Mutating a minibinder against TtuA

The target is the HTH-type transcriptional regulator TtuA.

Target sequence: MTHLLNEMSGLIAFVRTVEVGSFSAAARDLKTSPSAISKSVGRLEKLVGSRLFLRSTRALTLTPDGQMLFERIGPLLRELDASDDGLSSSSGLL

Starting binder: MSPEEERRMKERFARLAEELARRYGGEDLEYYERRLEEARRDPDGLREAIRVFIEVFRRARRA

Folding the sequences together gives this model.
């Protein structure tokens, strides 16, 4: 079963989107579609009960809750990425 | 993800969740700590550690 990947993929999608600045760029890095990234972030927003990004203008902007989440989880996921491609492989299993 | 990376990731999520639970968990702190202890003992406990983190983060944002 791939239940682990749902919660984890939302966090990965969120962190990568913040780091690269767009859903499209994050999708390329994670080898998926922009719509899949958007859906994964949306599921995460529902789980945490808050929007993580502001309404669309031209730039992707974090909400205060988005900033708080990124500060806590970003370093953790960066360390995993540095050791191997496990994050990408996990995303690809679905 | 290798088993070793999965165990490290689990421990990192458990520490983050524990920190938030201590600050924002209130009377539920002992409940969150028990869940994290069980997740740490379970080789497949990463999902539970992530779930506890999300739950306590949700409380932290409401405070």
């Amino acid at each position: 079963m791939t239940h682990l990947l749902n919660e984890m993929s939302g966090l990965i999608a969120f962190v990568r989107t913040v780091e690269v600045g767009s859903f499209s760029a994050a999708a390329r890095d994670l080898k998926t579609s922009p719509s899949a990234i958007s859906k994964s972030v949306g599921r995460l927003e529902k789980l945490v009960g808050s929007r993580l990004f502001l309404r669309s203008t031209r730039a992707l902007t974090l909400t205060p809750d988005g900033q708080m989440l990124f500060e806590r989880i970003g370093p953790l996921l960066r360390e995993l990425d540095a050791s191997d491609d496990g994050l990408s492989s996990s995303s690809g299993l679905l | 993800m290798s088993p070793e990376e999965e165990r490290r990731m689990k421990e990192r999520f458990a520490r983050l969740a524990e920190e938030l639970a201590r600050r924002y968990g209130g009377e539920d702190l002992e409940y969150y700590e028990r869940r994290l202890e069980e997740a740490r003992r379970d080789p497949d406990g990463l999902r539970e550690a992530i779930r506890v983190f999300i739950e306590v983060f949700r409380r932290a944002r409401r405070a």

Every structure and outcome here is a computer prediction of binding, not a measurement.

What happens with E6L and R12H? Binder Glu6 has no steady contact, while Arg12 lies against target Leu76 and forms a salt bridge with Glu79.

The variant scores far below the start, which remains the incumbent. His12 keeps Leu76 but loses the bridge, and other packing loosens despite a new hydrogen bond from binder Arg47 to target His3. Histidine, shorter and mostly neutral, probably suits Glu79 poorly, though E6L may contribute.

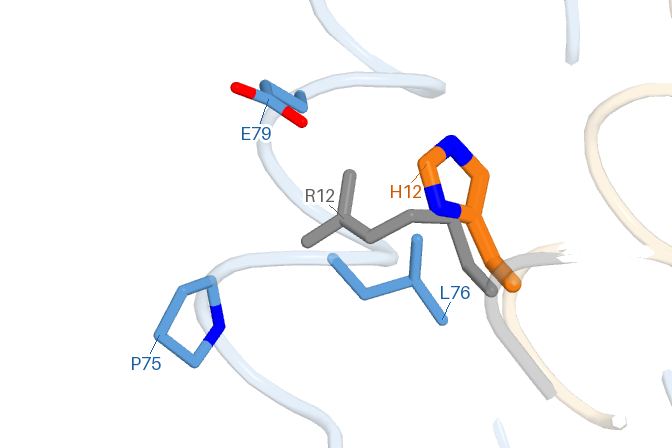
R12H near target Pro75, Leu76 and Glu79, with the old side chain gray, the new one orange and target residues blue. Throughout, dashed lines are the polar contacts of just the one model drawn; only those that persist from model to model count as bonds in the text.

How do M1Q and R51N fare, given that binder Met1 rests on target Leu80 and binder Arg51 pairs with target Glu7?

Predicted binding is much weaker, and the binder cannot be placed reliably. Losing a nonpolar contact and a charge pair together may be responsible.

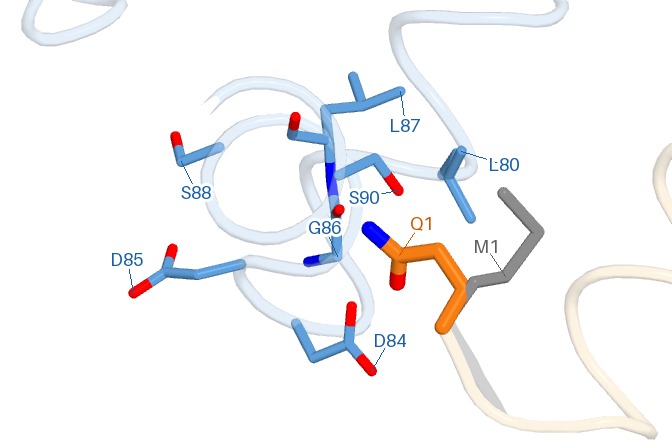
M1Q overlaid on the earlier pose, near target Leu80, Asp84 and Leu87.

What about M9V, L46F and I54F? Binder Met9, in the first helix, touches target Met8, Leu76, Leu77 and Leu80. In the binder's third helix, Leu46 has no steady partner, and Ile54 meets target Glu7 and Leu47.

This variant ranks far worse and yields no dependable complex. Valine may underfill one site, or phenylalanine crowd another.

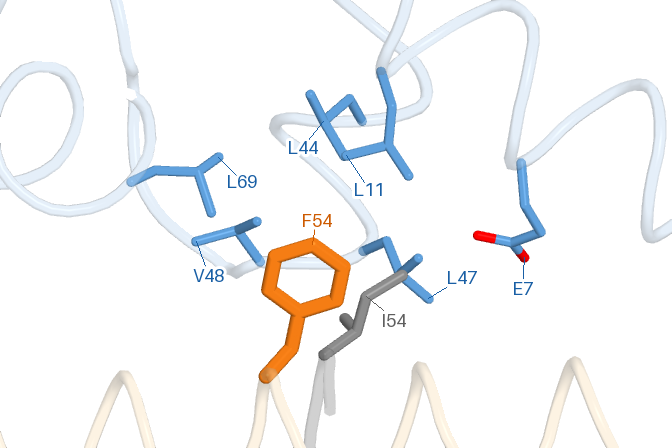
I54F among target Glu7, Leu11, Leu47 and Val48.

What do R15E and R47G do, when binder Arg15 has no lasting contact and Arg47 leans on target Leu4?

Predicted affinity rises, and both mutations enter the incumbent. Glu15 finds no partner and Gly47 only grazes Leu4, so the contacts do not explain the gain.

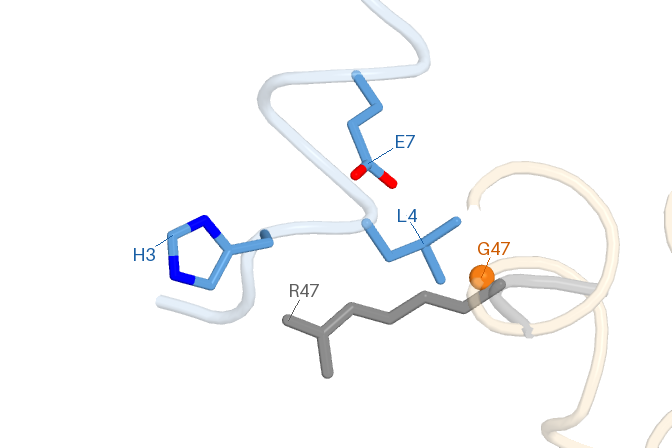
R47G beside target His3, Leu4 and Glu7.

Where do L16I and L20R lead? Binder Leu16 brushes target Arg72, Ile73 and Leu76, and binder Leu20 lies along Arg72.

The modelled interface deteriorates sharply, leaving no trustworthy placement. An arginine at position 20 would plausibly repel target Arg72, and isoleucine is somewhat less suited to a helix than leucine.

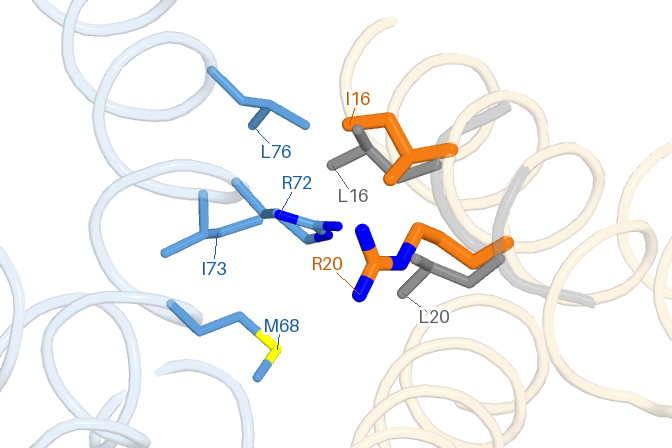
L16I and L20R overlaid on the earlier pose, near target Met68, Arg72, Ile73 and Leu76.

How does a variant with E4A, R51S and R61V compare? Binder Glu4 is unengaged, and Arg51 now rests against target Glu7. Binder Arg61 touches target Ser50 and Met68, bridges to Asp65 and hydrogen-bonds to the Gly49 backbone.

The variant scores above the incumbent and replaces it. Ser51 hydrogen-bonds to Glu7, while Val61 sits against Ser50 and Asp65 without arginine's polar bonds. Keeping contact with less flexible side chains may help, but no single mutation can take the credit.

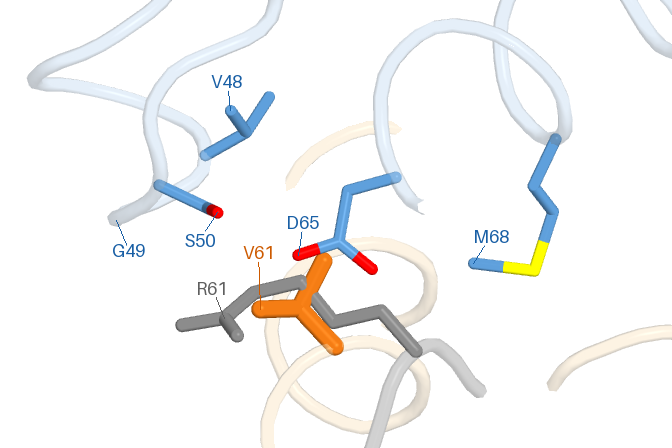
R61V near target Gly49, Ser50, Asp65 and Met68.

What follows from E5L, E38R and R59K? Binder Glu5 just reaches target Ser83, while binder Glu38 and Arg59 have no regular partners.

The variant ranks about level, and the incumbent stays. Leu5 settles against target Leu80 and Ser83, and binder Ser2 gains a backbone hydrogen bond to target Asp85. These additions may be too peripheral to matter, or offset by the other mutations.

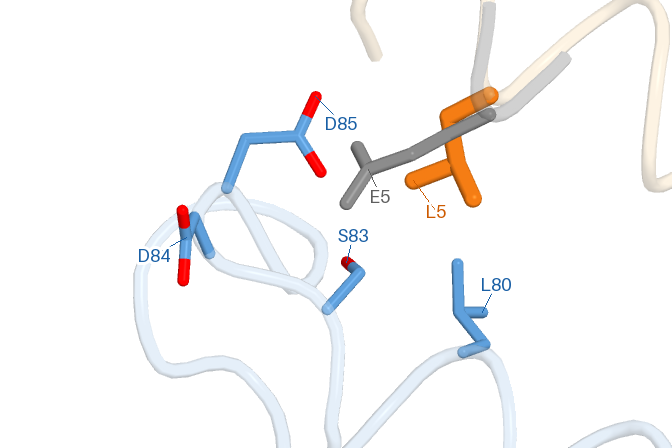
E5L near target Leu80, Ser83, Asp84 and Asp85.

What if E5L comes with E27P? Binder Glu5 skims target Ser83, and Glu27, in a binder loop, makes no lasting contact.

Predicted binding is essentially unchanged, so neither is kept. Leu5 meets target Leu80 and Asp85, Pro27 stays free, and binder Leu46 picks up target Leu4. Extra contacts evidently need not bring a gain.

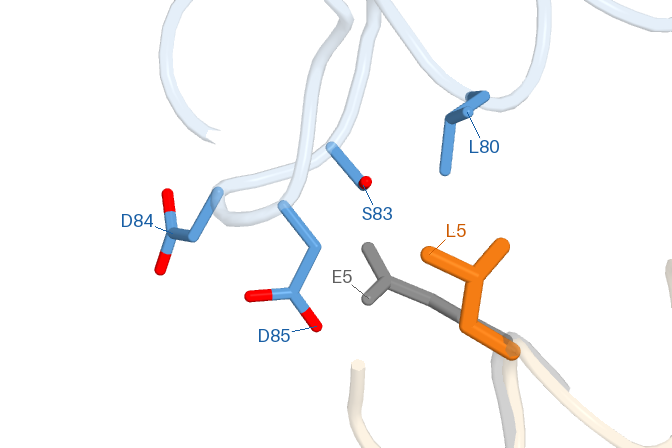
E5L beside target Leu80, Ser83, Asp84 and Asp85.

How do L16H and R23K turn out? Binder Leu16 now presses on target Arg72, and binder Arg23 holds a like charge near that residue.

Predicted affinity falls. His16 still touches Arg72, Lys23 preserves the repulsion, and binder Phe13 adds target Ile73. Histidine may give up leucine's nonpolar surface without offering a complementary charge, though R23K could share the blame.

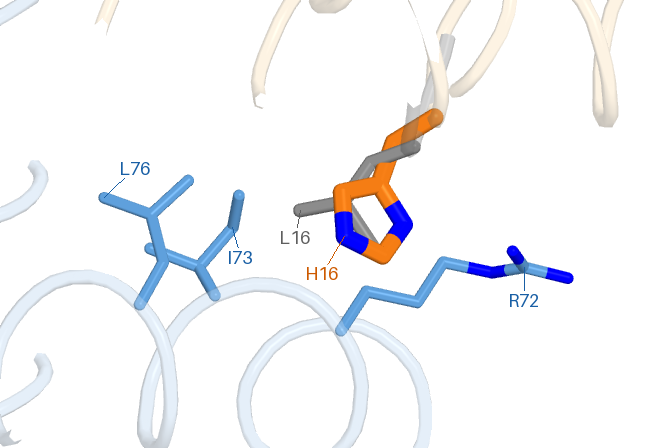
L16H near target Arg72, Ile73 and Leu76.

What is the effect of L16R and S51P, with binder Leu16 against target Arg72 and binder Ser51 hydrogen-bonded to target Glu7?

The pair scores far below the incumbent. Arg16 lies against Arg72 and bonds to its backbone, but brings two positive charges together. Pro51 loses the hydrogen bond and probably distorts the third helix. Either could account for the drop.

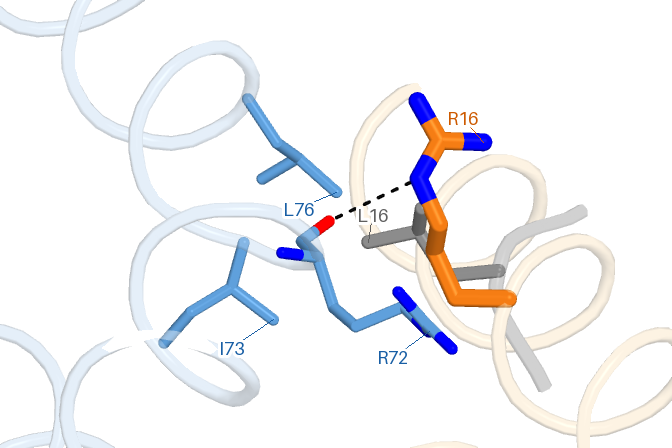
L16R near target Arg72, Ile73 and Leu76.

What happens when G47R and S51R restore two starting residues? Binder Gly47 lightly touches target Leu4 and Glu7, and binder Ser51 hydrogen-bonds to Glu7.

The ranking hardly moves, and the incumbent stands. Arg47 only brushes target His3 and Leu4, while Arg51 forms a salt bridge with Glu7. That glutamate seems to accept either kind of polar partner.

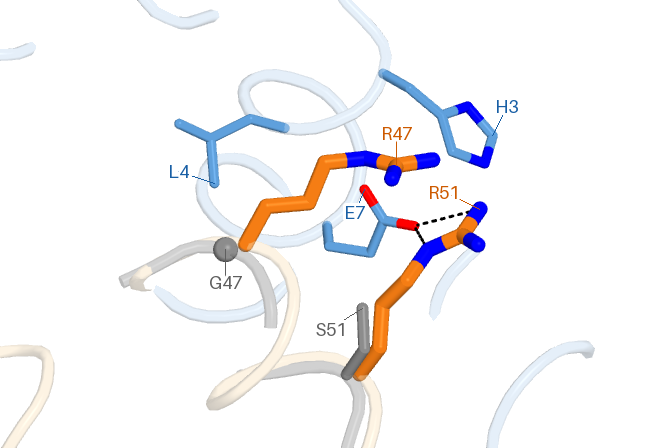
G47R and S51R beside target His3, Leu4 and Glu7.

How do E5L, E27P and Y31R do together? Of the binder residues replaced, only Glu5 reaches the target, faintly, at Ser83.

Predicted affinity holds roughly steady, and none is adopted. Leu5 rests on target Leu80, while Pro27 and Arg31 find no partner. The added nonpolar contact appears insufficient in this combination.

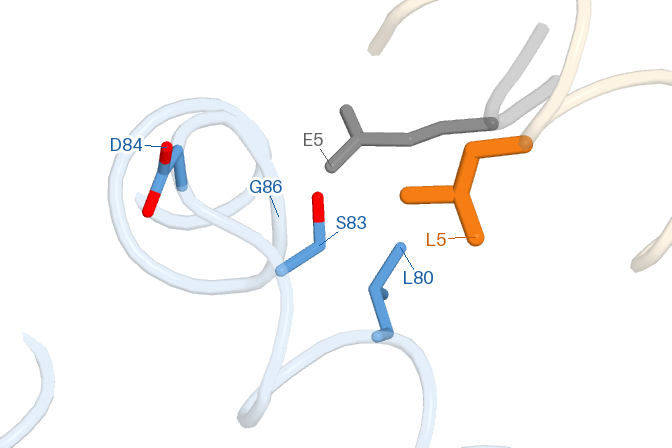
E5L near target Leu80, Ser83, Asp84 and Gly86.

What comes of I54L and F57Y? Binder Ile54 sits against target Leu47 and Val48, and binder Phe57 against target Val48, Met68 and Leu69.

The modelled interface deteriorates greatly. Leu54 trades its nonpolar partners for target Glu7. Tyr57 keeps the ring's contacts and hydrogen-bonds to the backbone of target Asp65 and Leu69. The lost packing, or the cost of burying a hydroxyl, may outweigh those bonds.

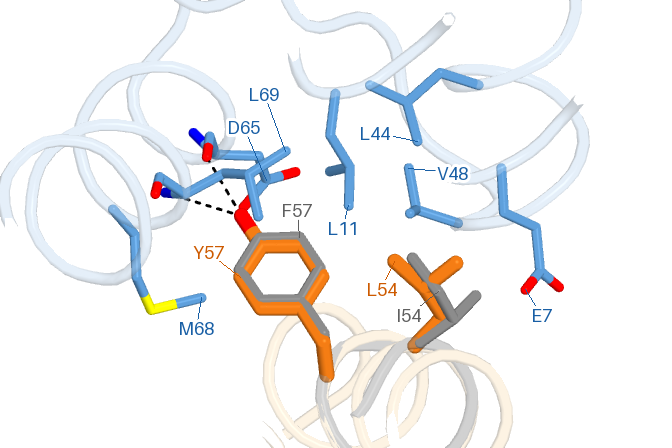
I54L and F57Y among target Glu7, Val48, Asp65, Met68 and Leu69.

Where does a variant with M9I and V61A land? Binder Met9 spans target Met8, Leu76, Leu77 and Leu80, and binder Val61 meets target Ser50 and Asp65.

It ranks worse than the incumbent. Ile9 retains only Leu80, and Ala61 scarcely reaches target Asp65 and Met68. Both replacements are probably too short for their sites.

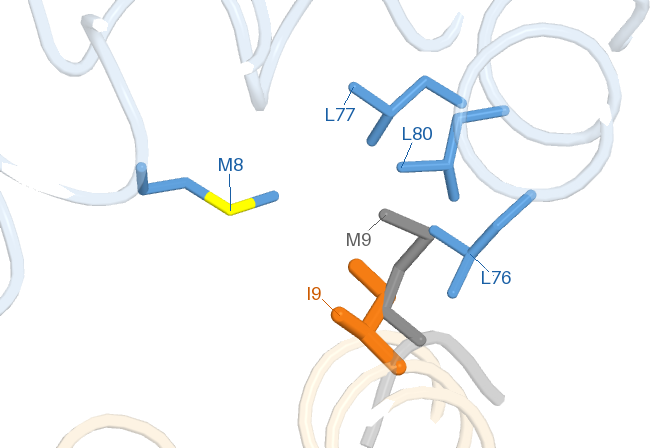
M9I among target Met8, Leu76, Leu77 and Leu80.

What about E5L with L16E? Binder Glu5 grazes target Ser83, and binder Leu16 leans on target Arg72.

Predicted binding is stronger, and this variant becomes the incumbent. Leu5 lies against target Leu80, Ser83 and Asp84, while Glu16 stays against Arg72 and adds a salt bridge to it. Since earlier variants with E5L were level, the new charge pair is the likelier cause, although L16E is not tested alone.

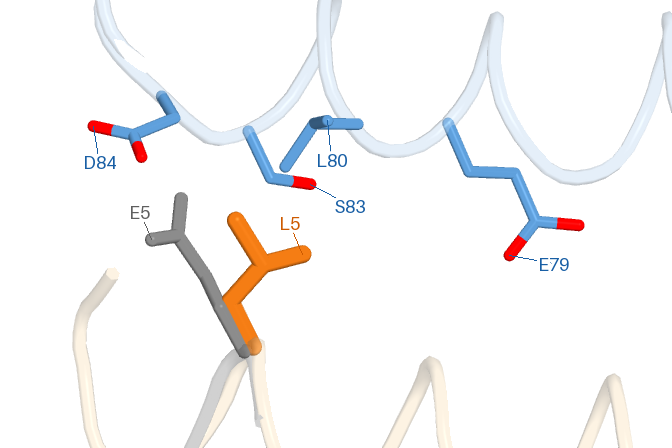
E5L near target Glu79, Leu80, Ser83 and Asp84.

How do F13K and R62P fare? Binder Phe13 nestles among target Met8, Leu11 and Leu76, and binder Arg62 skims target Gly49.

Predicted affinity falls steeply, with no reliable bound arrangement. Lysine would put a charge into a nonpolar patch, a likely penalty, and proline may also fray the end of the third helix.

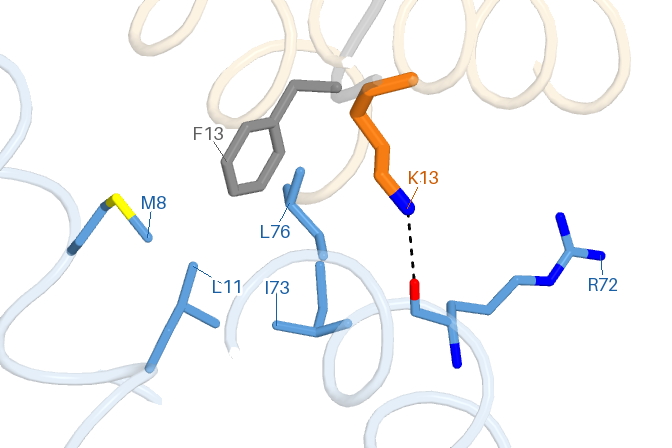
F13K among target Met8, Leu11, Ile73 and Leu76.

What do L20R and R23Y bring? Binder Leu20 rests on target Arg72, with the positive charge of binder Arg23 close by.

The variant ranks far worse. Tyr23 has no steady contact, and Arg20 places its charge directly against Arg72. Binder Glu16 loses its salt bridge, and binder Arg12 its packing against target Glu79. Repulsion would fit both variants containing L20R, though neither isolates it.

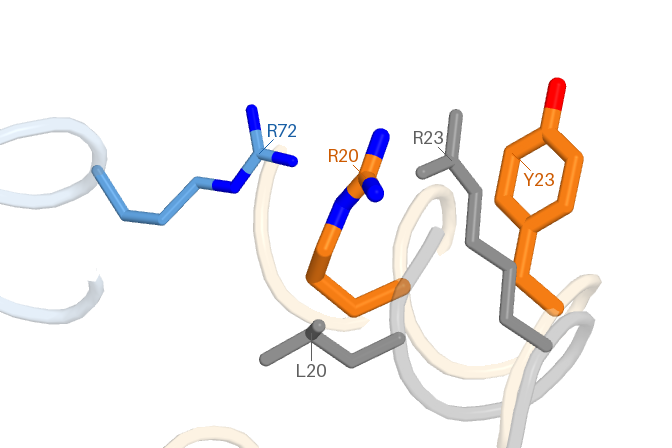
L20R and R23Y near target Arg72.

What results from the reversions E16L, S51R and V61R? Binder Glu16 bridges to target Arg72, binder Ser51 bonds to target Glu7, and binder Val61 touches target Ser50 and Asp65.

The variant scores below the incumbent. Leu16 contacts target Arg72 and Leu76 without a charge pair, while Arg51 and Arg61 form bridges to Glu7 and Asp65, respectively. These apparently fail to make up for losing Glu16, the compact Val61, or both.

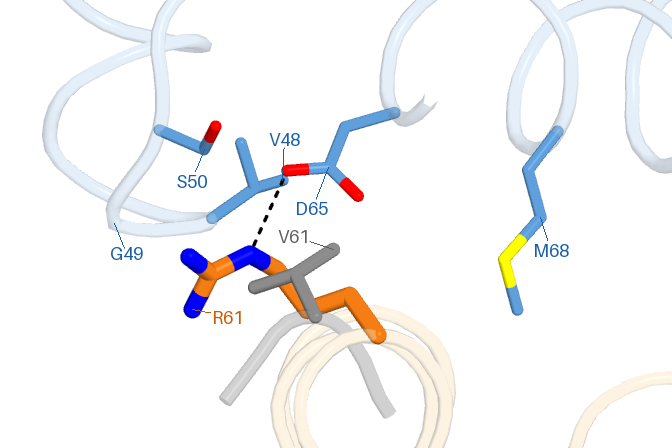
V61R near target Gly49, Ser50, Asp65 and Met68.

The best design carries E4A, E5L, R15E, L16E, R47G, R51S and R61V. It ranks far better than the start, and its interface is predicted with confidence.

Final binder: MSPALERRMKERFAEEAEELARRYGGEDLEYYERRLEEARRDPDGLGEAISVFIEVFRRAVRA

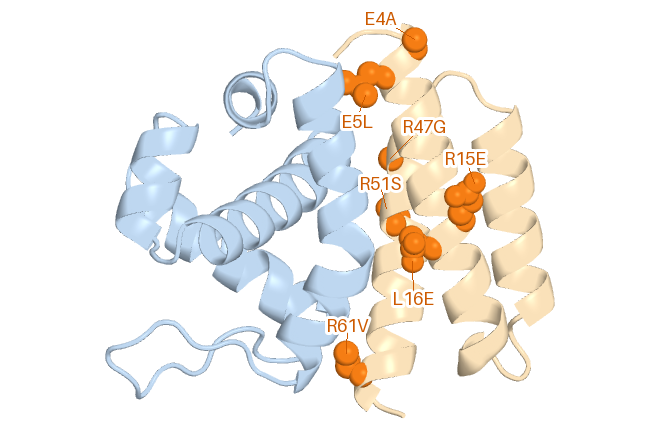
The final complex, with the target pale blue, the binder pale orange and side chains that differ from the start as orange spheres.

The predictions favor a nonpolar core carried by two binder helices. On the first, a long Met9 and an aromatic Phe13 together cover target Met8, Leu11, Leu76 and Leu80. On the third, Ile50, Phe53, Ile54 and Phe57 cover target Met8, Leu47, Val48, Met68, Leu69 and Ile73.

Around that core they favor complementary charge: arginine at binder position 12 for target Glu79, and glutamate at 16 with leucine at 20 for target Arg72. Binder Arg8 and Glu19 add bridges to Glu79 and Arg72, respectively, in the final model. Serine or arginine at 51 can serve target Glu7, valine suits 61, and leucine at 5 adds contact without a clear benefit of its own.

Because the mutations come in groups, the warnings are inferences. The predictions argue against positive charge at binder positions 13, 16 and 20, shorter side chains at 9 and 12, reshaping 54 and 57, and proline in the third helix.